# A nanobody against a DUF3850 protein

The starting design is a nanobody that meets its target with all three CDR loops and part of its framework. The target is a DUF3850 domain-containing protein from Tunavirinae, possibly just one domain of it.

Target: MKRKQHDLKIEPVHFFGVQMGGKKAEFRLNDRDFQEGDVLRLREWHYGDYTGREVSVLITDVTDVTKYINRANADTHNGNNFVMLSFNILPGTLCNKVYV

Starting nanobody: QVQLVESGGGLVQAGGSLRLSCAASESLSSFINVGWFRQAPGPEREFVATIIIAINSIYYRNSVKGRFTISRDNAKNTVYLQMNNMKPEDTAVYYCAALTLNRERSTIDGEYWGQGTQVTVSS

The two are predicted to dock like this:
């Protein structure tokens, strides 16, 4: 039995927020059926390339926020809902694979 | 090699209580987290509760908050799930699960699962 792990790209400003402990949530289209207990492997991405920094977080809550987003009549996303993924850092998983 | 051994499953009437135990073959401090998942007929496996060990943070699936309590005994290398006010929908095989760290790579190194223990709640 395996829990799901999701690789996600994240911009540097948001990666920094996760690294420093201030950012504990991510807004996403629920195109992968995100569940509590899943792992997000957050890989820093900047101008079309991975920087080599990554960190893993545990999804602790999934809140459907679709009713707050779909105010326009014409917007559909193949029936997928929008979610706020609440998470906490998995200690020791912050790494930097960039070599100088 | 990490081993996780669950115990404490069984049959209980609705409104009753059970306590599950997960005995680890290593110190709990060697894990990133230790927690519980369950698998019922029909639905996919679902998360129940976890402790993130180094920061001592505890999280529950919303449907069990206020009824279930996860705890640990470091001296016994054991994590517990106290299940109160049980409902028929809690019927499942309960699995203990733990993640380990590859400290050199700073990545999740291993994922370990117990054999599972059956919990059945009759109405």
């Amino acid at each position: 039995m395996k829990r799901k792990q999701h690789d996600l790209k994240i911009e540097p400003v948001h990666f920094f927020g996760v690294q420093m402990g201030g950012k504990k949530a991510e807004f996403r289209l629920n195109d992968r059926d995100f569940q509590e207990g899943d792992v997000l492997r957050l890989r820093e991405w900047h101008y079309g390339d991975y920087t080599g920094r990554e960190v893993s977080v545990l999804i602790t809550d999934v809140t459907d926020v679709t009713k707050y987003i779909n105010r326009a009549n014409a917007d559909t996303h193949n029936g997928n809902n929008f979610v706020m993924l609440s998470f906490n850092i998995l200690p020791g998983t912050l790494c930097n694979k960039v070599y100088v | 090699q990490v081993q996780l051994v669950e115990s404490g499953g069984g049959l209980v009437q609705a409104g009753g209580s059970l306590r599950l135990s997960c005995a680890a073959s290593e110190s709990l401090s060697s894990f990133i987290n230790v927690g519980w998942f369950r698998q019922a007929p029909g639905p996919e496996r679902e998360f129940v509760a976890t402790i993130i060990i180094a920061i001592n943070s505890i999280y529950y699936r919303n449907s069990v908050k206020g009824r279930f309590t996860i705890s640990r005994d470091n001296a016994k290398n054991t994590v517990y799930l106290q299940m109160n006010n049980m409902k028929p929908e809690d019927t499942a095989v309960y699995y203990c699960a733990a993640l380990t760290l590859n400290r050199e790579r700073s990545t999740i190194d291993g994922e370990y699962w117990g054999q599972g223990t059956q919990v059945t709640v009759s109405s």

Numbering is sequential along each chain and follows no antibody scheme. Nothing here is measured in a laboratory: the structures and the outcomes are all computed.

The binder's Phe37, Arg45, Leu99, Glu111 and Trp113 gather around the target's N-terminal Met1, Lys2 and Arg3. Binder Ile32, Ile52, Ala54, Ile55, Leu101 and Ser106 line the target loop from Leu90 to Cys95. Binder Phe47, Tyr59, Asn62 and Ile108 meet the strands and loop edges nearby.

Every swap is made in the binder. Each mutant is built on, and compared with, the best design so far, called the reference.

## CDR3 and CDR1

Suppose S106P is introduced. What happens to binding?

Prediction: Binding falls sharply. Ser106 in CDR3 rests against target Thr93 and Cys95, but the mutant cannot be placed on the target with confidence. Proline restricts the backbone and removes its NH, which may distort the loop.

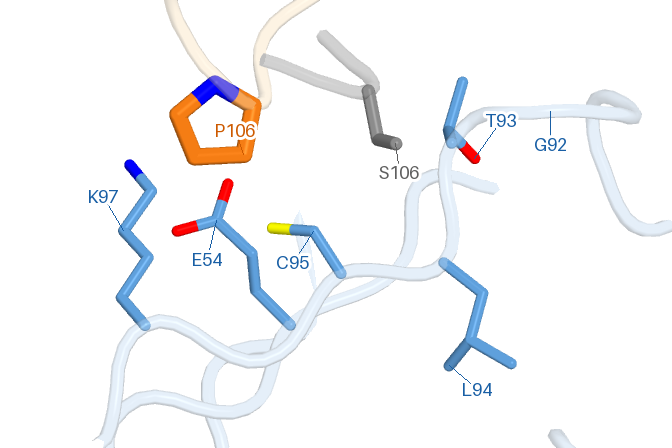
S106P overlaid on the reference pose near target Thr93 and Cys95, with the old side chain gray, the new one orange and target residues blue. Dashes in these pictures mark polar contacts in a single prediction; the discussion ignores those that don't recur across predictions.

Does N33G compromise recognition of the target?

Prediction: Yes, severely. Asn33 in CDR1 only grazes target Arg3 and Leu58, yet glycine leaves no reliable pose. Such light contacts hardly explain the loss, though glycine may make the loop too flexible.

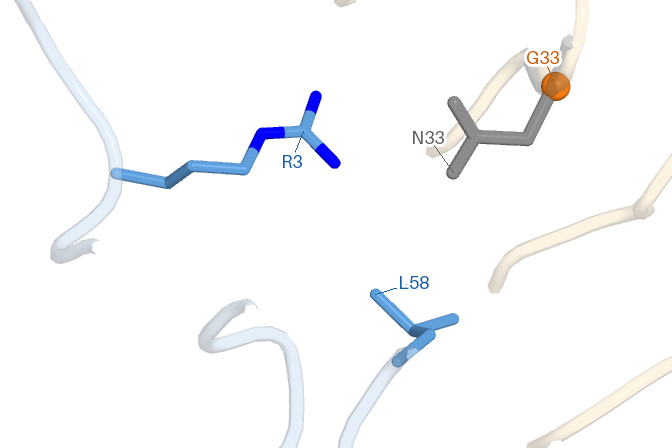
N33G overlaid on the reference pose, with target Arg3 and Leu58.

What does L99W do to the interaction with the target?

Prediction: It loosens it greatly. Leu99 in CDR3 lies against target Arg3, and with tryptophan the docking becomes uncertain. The large ring may not fit there.

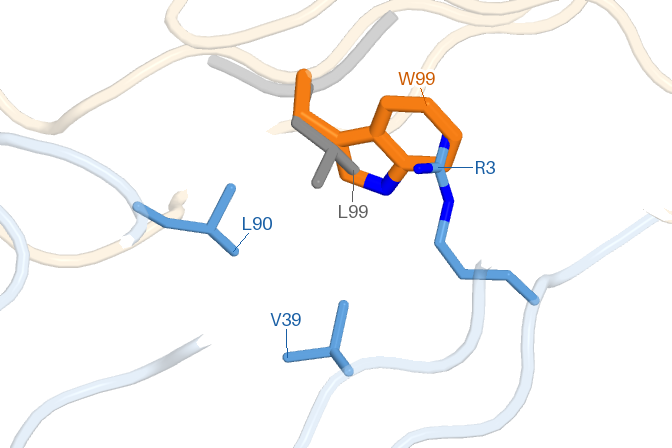
L99W overlaid on the reference pose, with target Arg3, Val39 and Leu90.

With S106T in the binder, is there a gain, a loss or no real change in binding?

Prediction: A large loss. Threonine keeps serine's hydroxyl, but no dependable pose emerges. Its extra methyl branches close to the backbone and may crowd target Thr93 and Cys95.

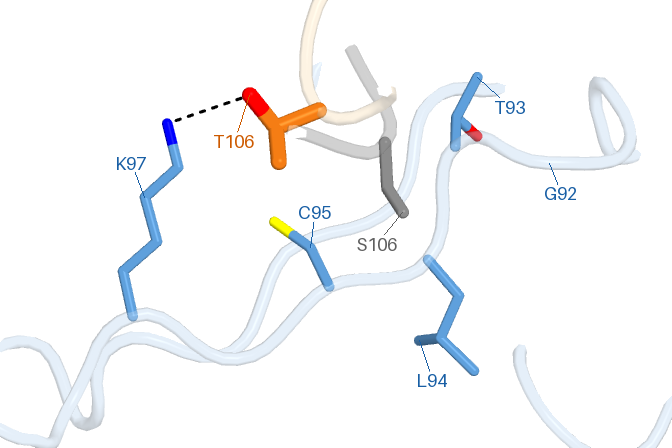
S106T beside the target stretch from Gly92 to Cys95.

Will the L101M mutant bind the target worse?

Prediction: Yes, far worse. Leu101 in CDR3 sits against target Gly92, while the methionine mutant has no clear placement. Both residues are hydrophobic, so the longer, more flexible shape is a plausible cause.

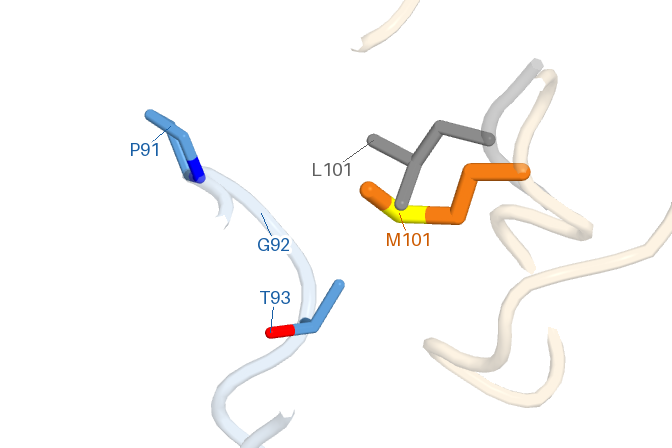
L101M with target Pro91, Gly92 and Thr93.

## The far side of CDR3

Does E111K make this a better or a worse binder?

Prediction: A much worse one. Glu111 contacts target Lys2 and Arg3, forming a salt bridge with Arg3 and a hydrogen bond to its backbone. Lysine yields no trustworthy pose, probably because it brings positive charge to an already positive patch.

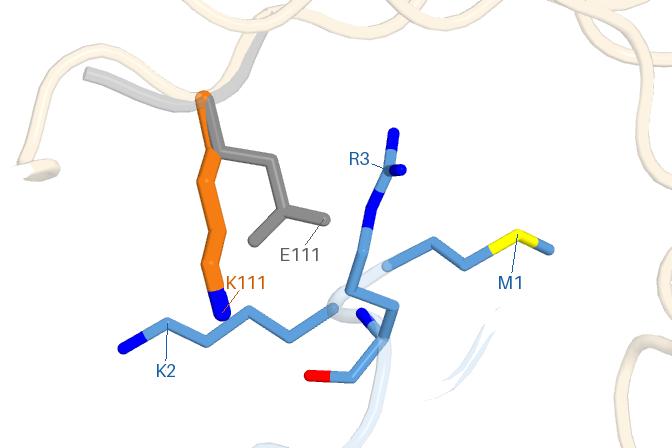
E111K overlaid on the reference pose, with target Met1, Lys2 and Arg3.

Suppose S106D is introduced. What happens to binding?

Prediction: Binding drops steeply. Serine's fit against target Thr93 and Cys95 gives way to an uncertain pose. Aspartate is larger and charged, and neither of those neighbours can balance its charge.

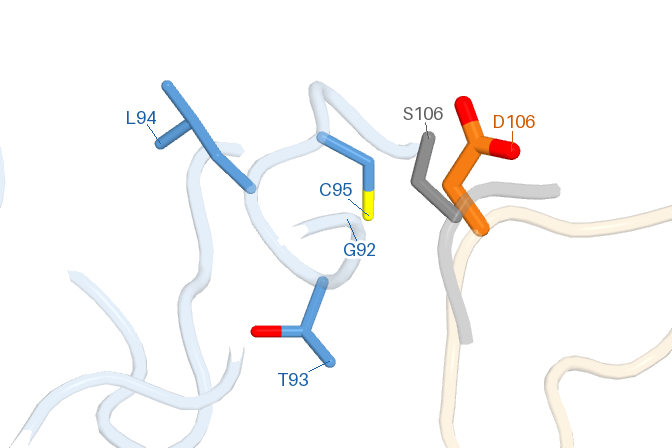
S106D beside target Gly92, Thr93, Leu94 and Cys95.

Does G110D compromise recognition of the target?

Prediction: No, recognition improves. Neither glycine nor aspartate at this CDR3 position keeps a steady contact with the target, and binder Trp113 loses its packing on target Lys2. The contacts do not explain the gain, though aspartate might stiffen the loop or complement the target's positive N-terminus from a distance. The G110D mutant becomes the reference.

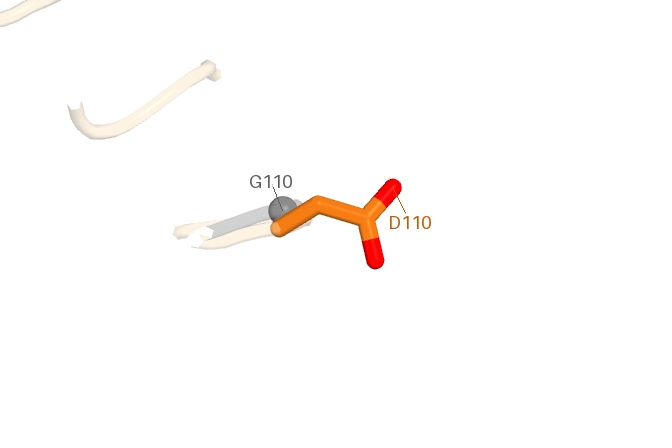
G110D, with no target residue close enough to be drawn.

What does S106L do to the interaction with the target?

Prediction: It loosens it substantially. Leucine still touches target Cys95 but gives up serine's contact with Thr93. Binder Ile52 gains packing on target Leu90, evidently too little to compensate. The bulkier side chain may shift how CDR3 sits.

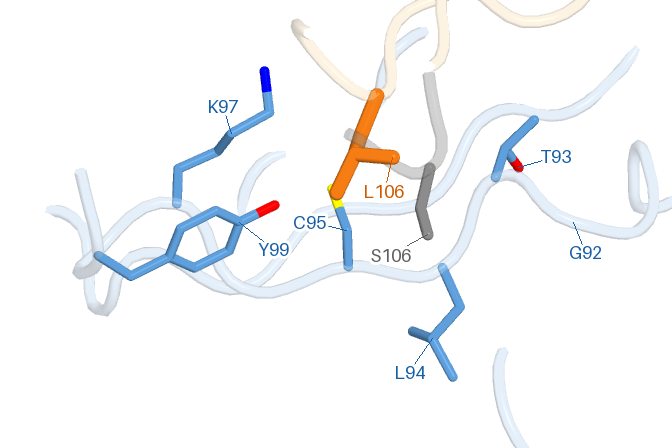
S106L with the target stretch from Gly92 to Cys95, plus target Lys97 and Tyr99.

## CDR2 and CDR3

With T50K in the binder, is there a gain, a loss or no real change in binding?

Prediction: A heavy loss. Thr50 in CDR2 just brushes target Leu58, and the lysine mutant cannot be docked reliably. A long, charged side chain probably suits this hydrophobic neighbour poorly.

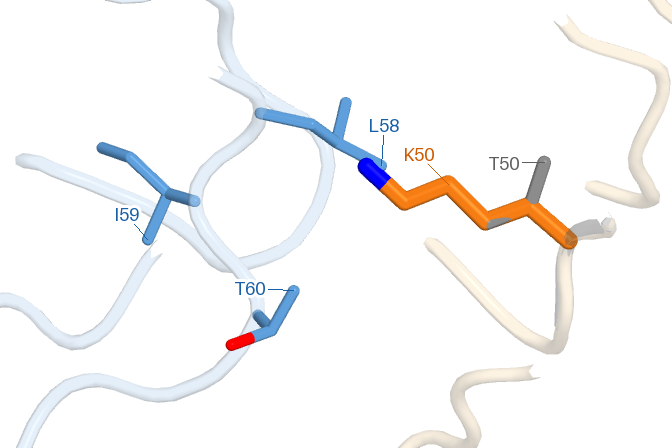
T50K overlaid on the reference pose, with target Leu58, Ile59 and Thr60.

Will S106P, now combined with Asp110, bind worse than the reference?

Prediction: Yes, far worse. Once again, serine's contacts with target Thr93 and Cys95 are replaced by no dependable pose. Asp110 does not rescue the proline.

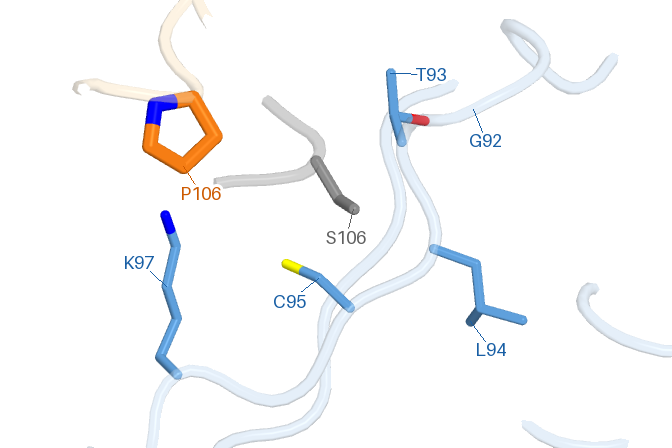
S106P overlaid on the reference pose, with the target stretch from Gly92 to Cys95 and Lys97.

Does S106H make this a better or a worse binder?

Prediction: A worse one, though less drastically than with leucine. Histidine keeps the packing on target Thr93 and Cys95 and adds a hydrogen bond to the backbone of Gly92. Binder Leu101 also reaches target Thr93. Added contacts do not guarantee a better design, and fitting the ring may cost more than they return.

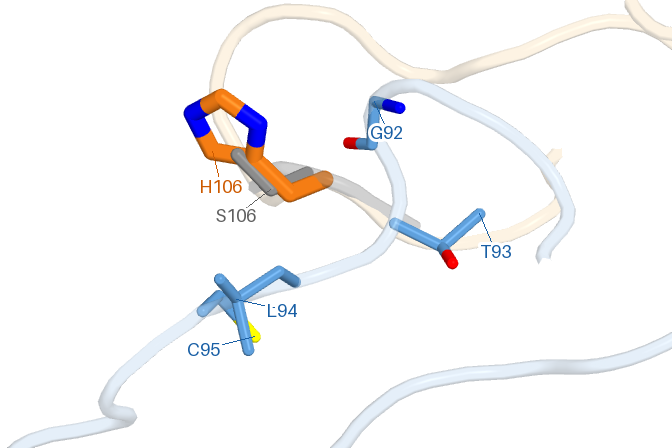
S106H beside target Gly92, Thr93, Leu94 and Cys95.

Suppose L99V is introduced. What happens to binding?

Prediction: Binding decreases greatly, and the pose becomes doubtful. Valine may be too short to reach target Arg3 as leucine does. Together with tryptophan, this suggests a narrow tolerance for size and shape.

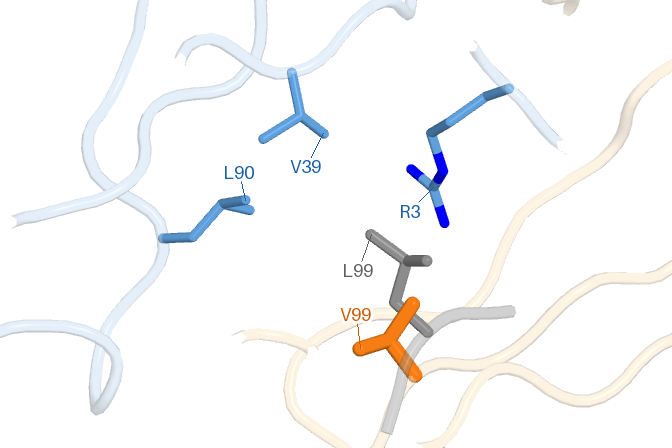
L99V with target Arg3, Val39 and Leu90.

Does I108L compromise recognition of the target?

Prediction: Yes, badly. Ile108 in CDR3 rests on target Val39, and leucine gives no convincing placement. The two are isomers, so the position of the branch seems to matter, for either packing or loop shape.

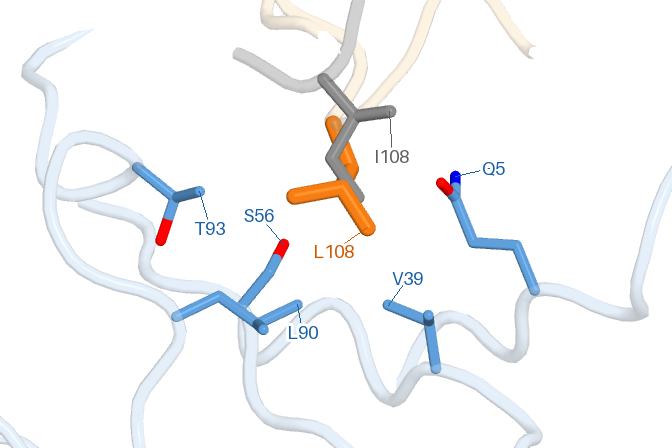
I108L with target Gln5, Val39, Ser56, Leu90 and Thr93.

## Around target Arg3 and the Leu90 loop

What does N33D do to the interaction with the target?

Prediction: It tightens it. Where asparagine only skims target Arg3 and Leu58, the similarly shaped aspartate forms a salt bridge with Arg3. Binder Glu111 loses its own bridge to that arginine, so Arg3 effectively changes partners.

Elsewhere, binder Ile52 gains packing on target Leu90, binder Leu101 reaches target Thr93, and binder Asn62 adds a hydrogen bond to target Glu36. The new charge pair may seat the whole nanobody better. This mutant, carrying G110D and N33D, becomes the reference.

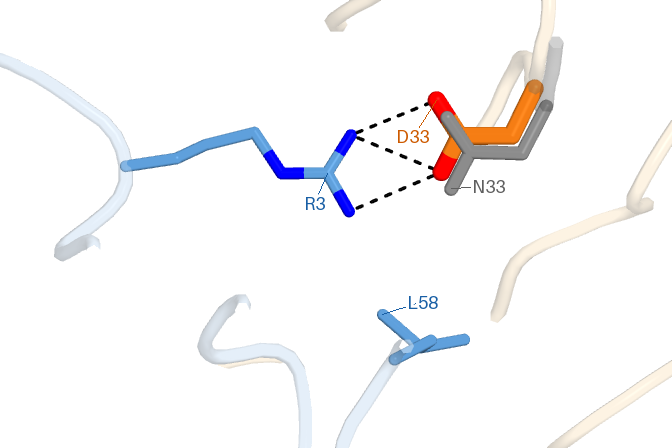
N33D with target Arg3 and Leu58.

With L101I in the binder, is there a gain, a loss or no real change in binding?

Prediction: No real change, so the reference keeps leucine. Isoleucine covers target Gly92 and Thr93 just as leucine does. A compact, branched hydrophobe seems sufficient, although the comparison with methionine is imperfect because that swap was made on the starting design.

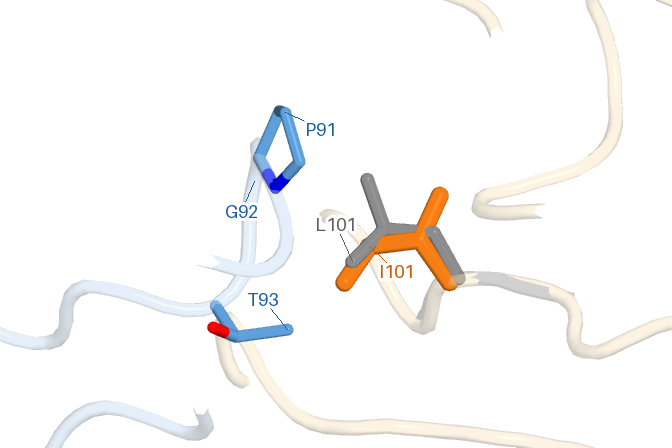
L101I with target Pro91, Gly92 and Thr93.

Will the R105I mutant bind the target worse?

Prediction: No, about equally. Arg105 in CDR3 makes only glancing contact with target Cys95, and isoleucine does the same with Cys95 and Lys97. Binder Ser106 slips off target Thr93 at no evident cost. Position 105 appears peripheral, and the reference keeps arginine.

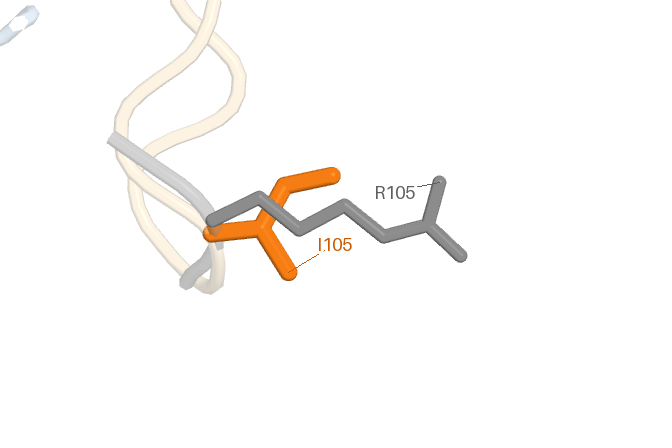
R105I, with no target residue close enough to be drawn.

Does I52K make this a better or a worse binder?

Prediction: A far worse one. Ile52 in CDR2 nestles against target Leu58, Leu90 and Pro91, whereas lysine leaves the pose unresolved. Burying a charge in that hydrophobic cluster is probably costly.

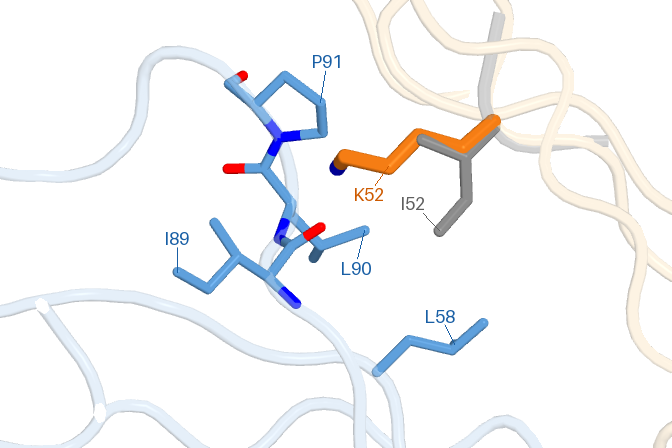
I52K overlaid on the reference pose, with target Leu58, Ile89, Leu90 and Pro91.

Suppose S106A is introduced. What happens to binding?

Prediction: Binding stays about level, and the reference keeps serine. Alanine preserves the contacts with target Thr93 and Cys95, so the hydroxyl looks dispensable here. Small size seems to be what counts, bearing in mind that the other swaps at 106 were made on earlier references.

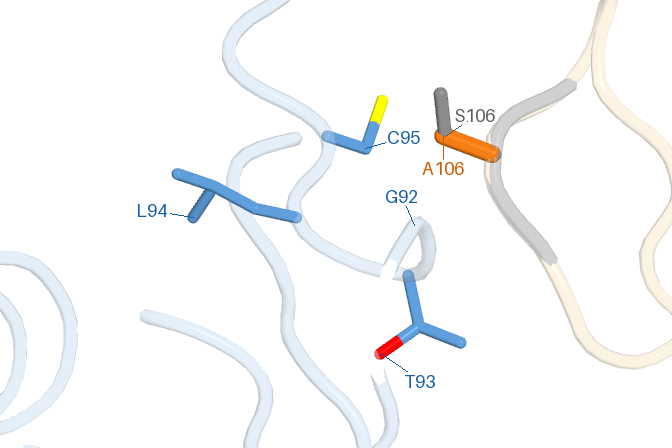
S106A beside target Gly92, Thr93, Leu94 and Cys95.

## The whole interface

The best design carries G110D and N33D. It is predicted to bind far better than the start, although its modelled interface is only moderately confident.

Final nanobody: QVQLVESGGGLVQAGGSLRLSCAASESLSSFIDVGWFRQAPGPEREFVATIIIAINSIYYRNSVKGRFTISRDNAKNTVYLQMNNMKPEDTAVYYCAALTLNRERSTIDDEYWGQGTQVTVSS

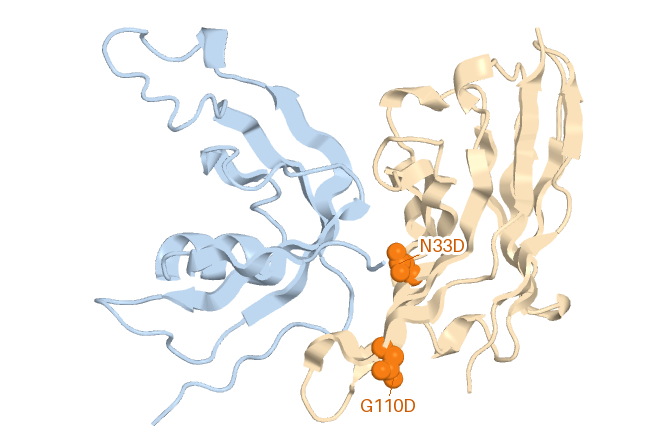
The final complex, with the target pale blue, the binder pale orange and the side chains that differ from the start as orange spheres.

Around target Lys2 and Arg3, the predictions favor acidic binder residues: Asp33 for the salt bridge, Glu111 for packing and a backbone hydrogen bond, and Asp110 nearby for reasons the contacts leave open. Leucine at 99 suits Arg3 better than valine or tryptophan does.

Against target Leu58, Val39 and the Leu90 loop, they favor well-fitted hydrophobic side chains: isoleucine at binder positions 52 and 108, and leucine or isoleucine at 101. Position 106 does best with serine or alanine, while 105 tolerates arginine or isoleucine. Binder Phe37, Phe47, Tyr59, Asn62 and Trp113 also support the modelled interface but are untested.

The predictions argue against lysine at 50, 52 or 111, glycine at 33, methionine at 101, and proline or a larger side chain at 106. Even a swap as mild as I108L can be costly against this target.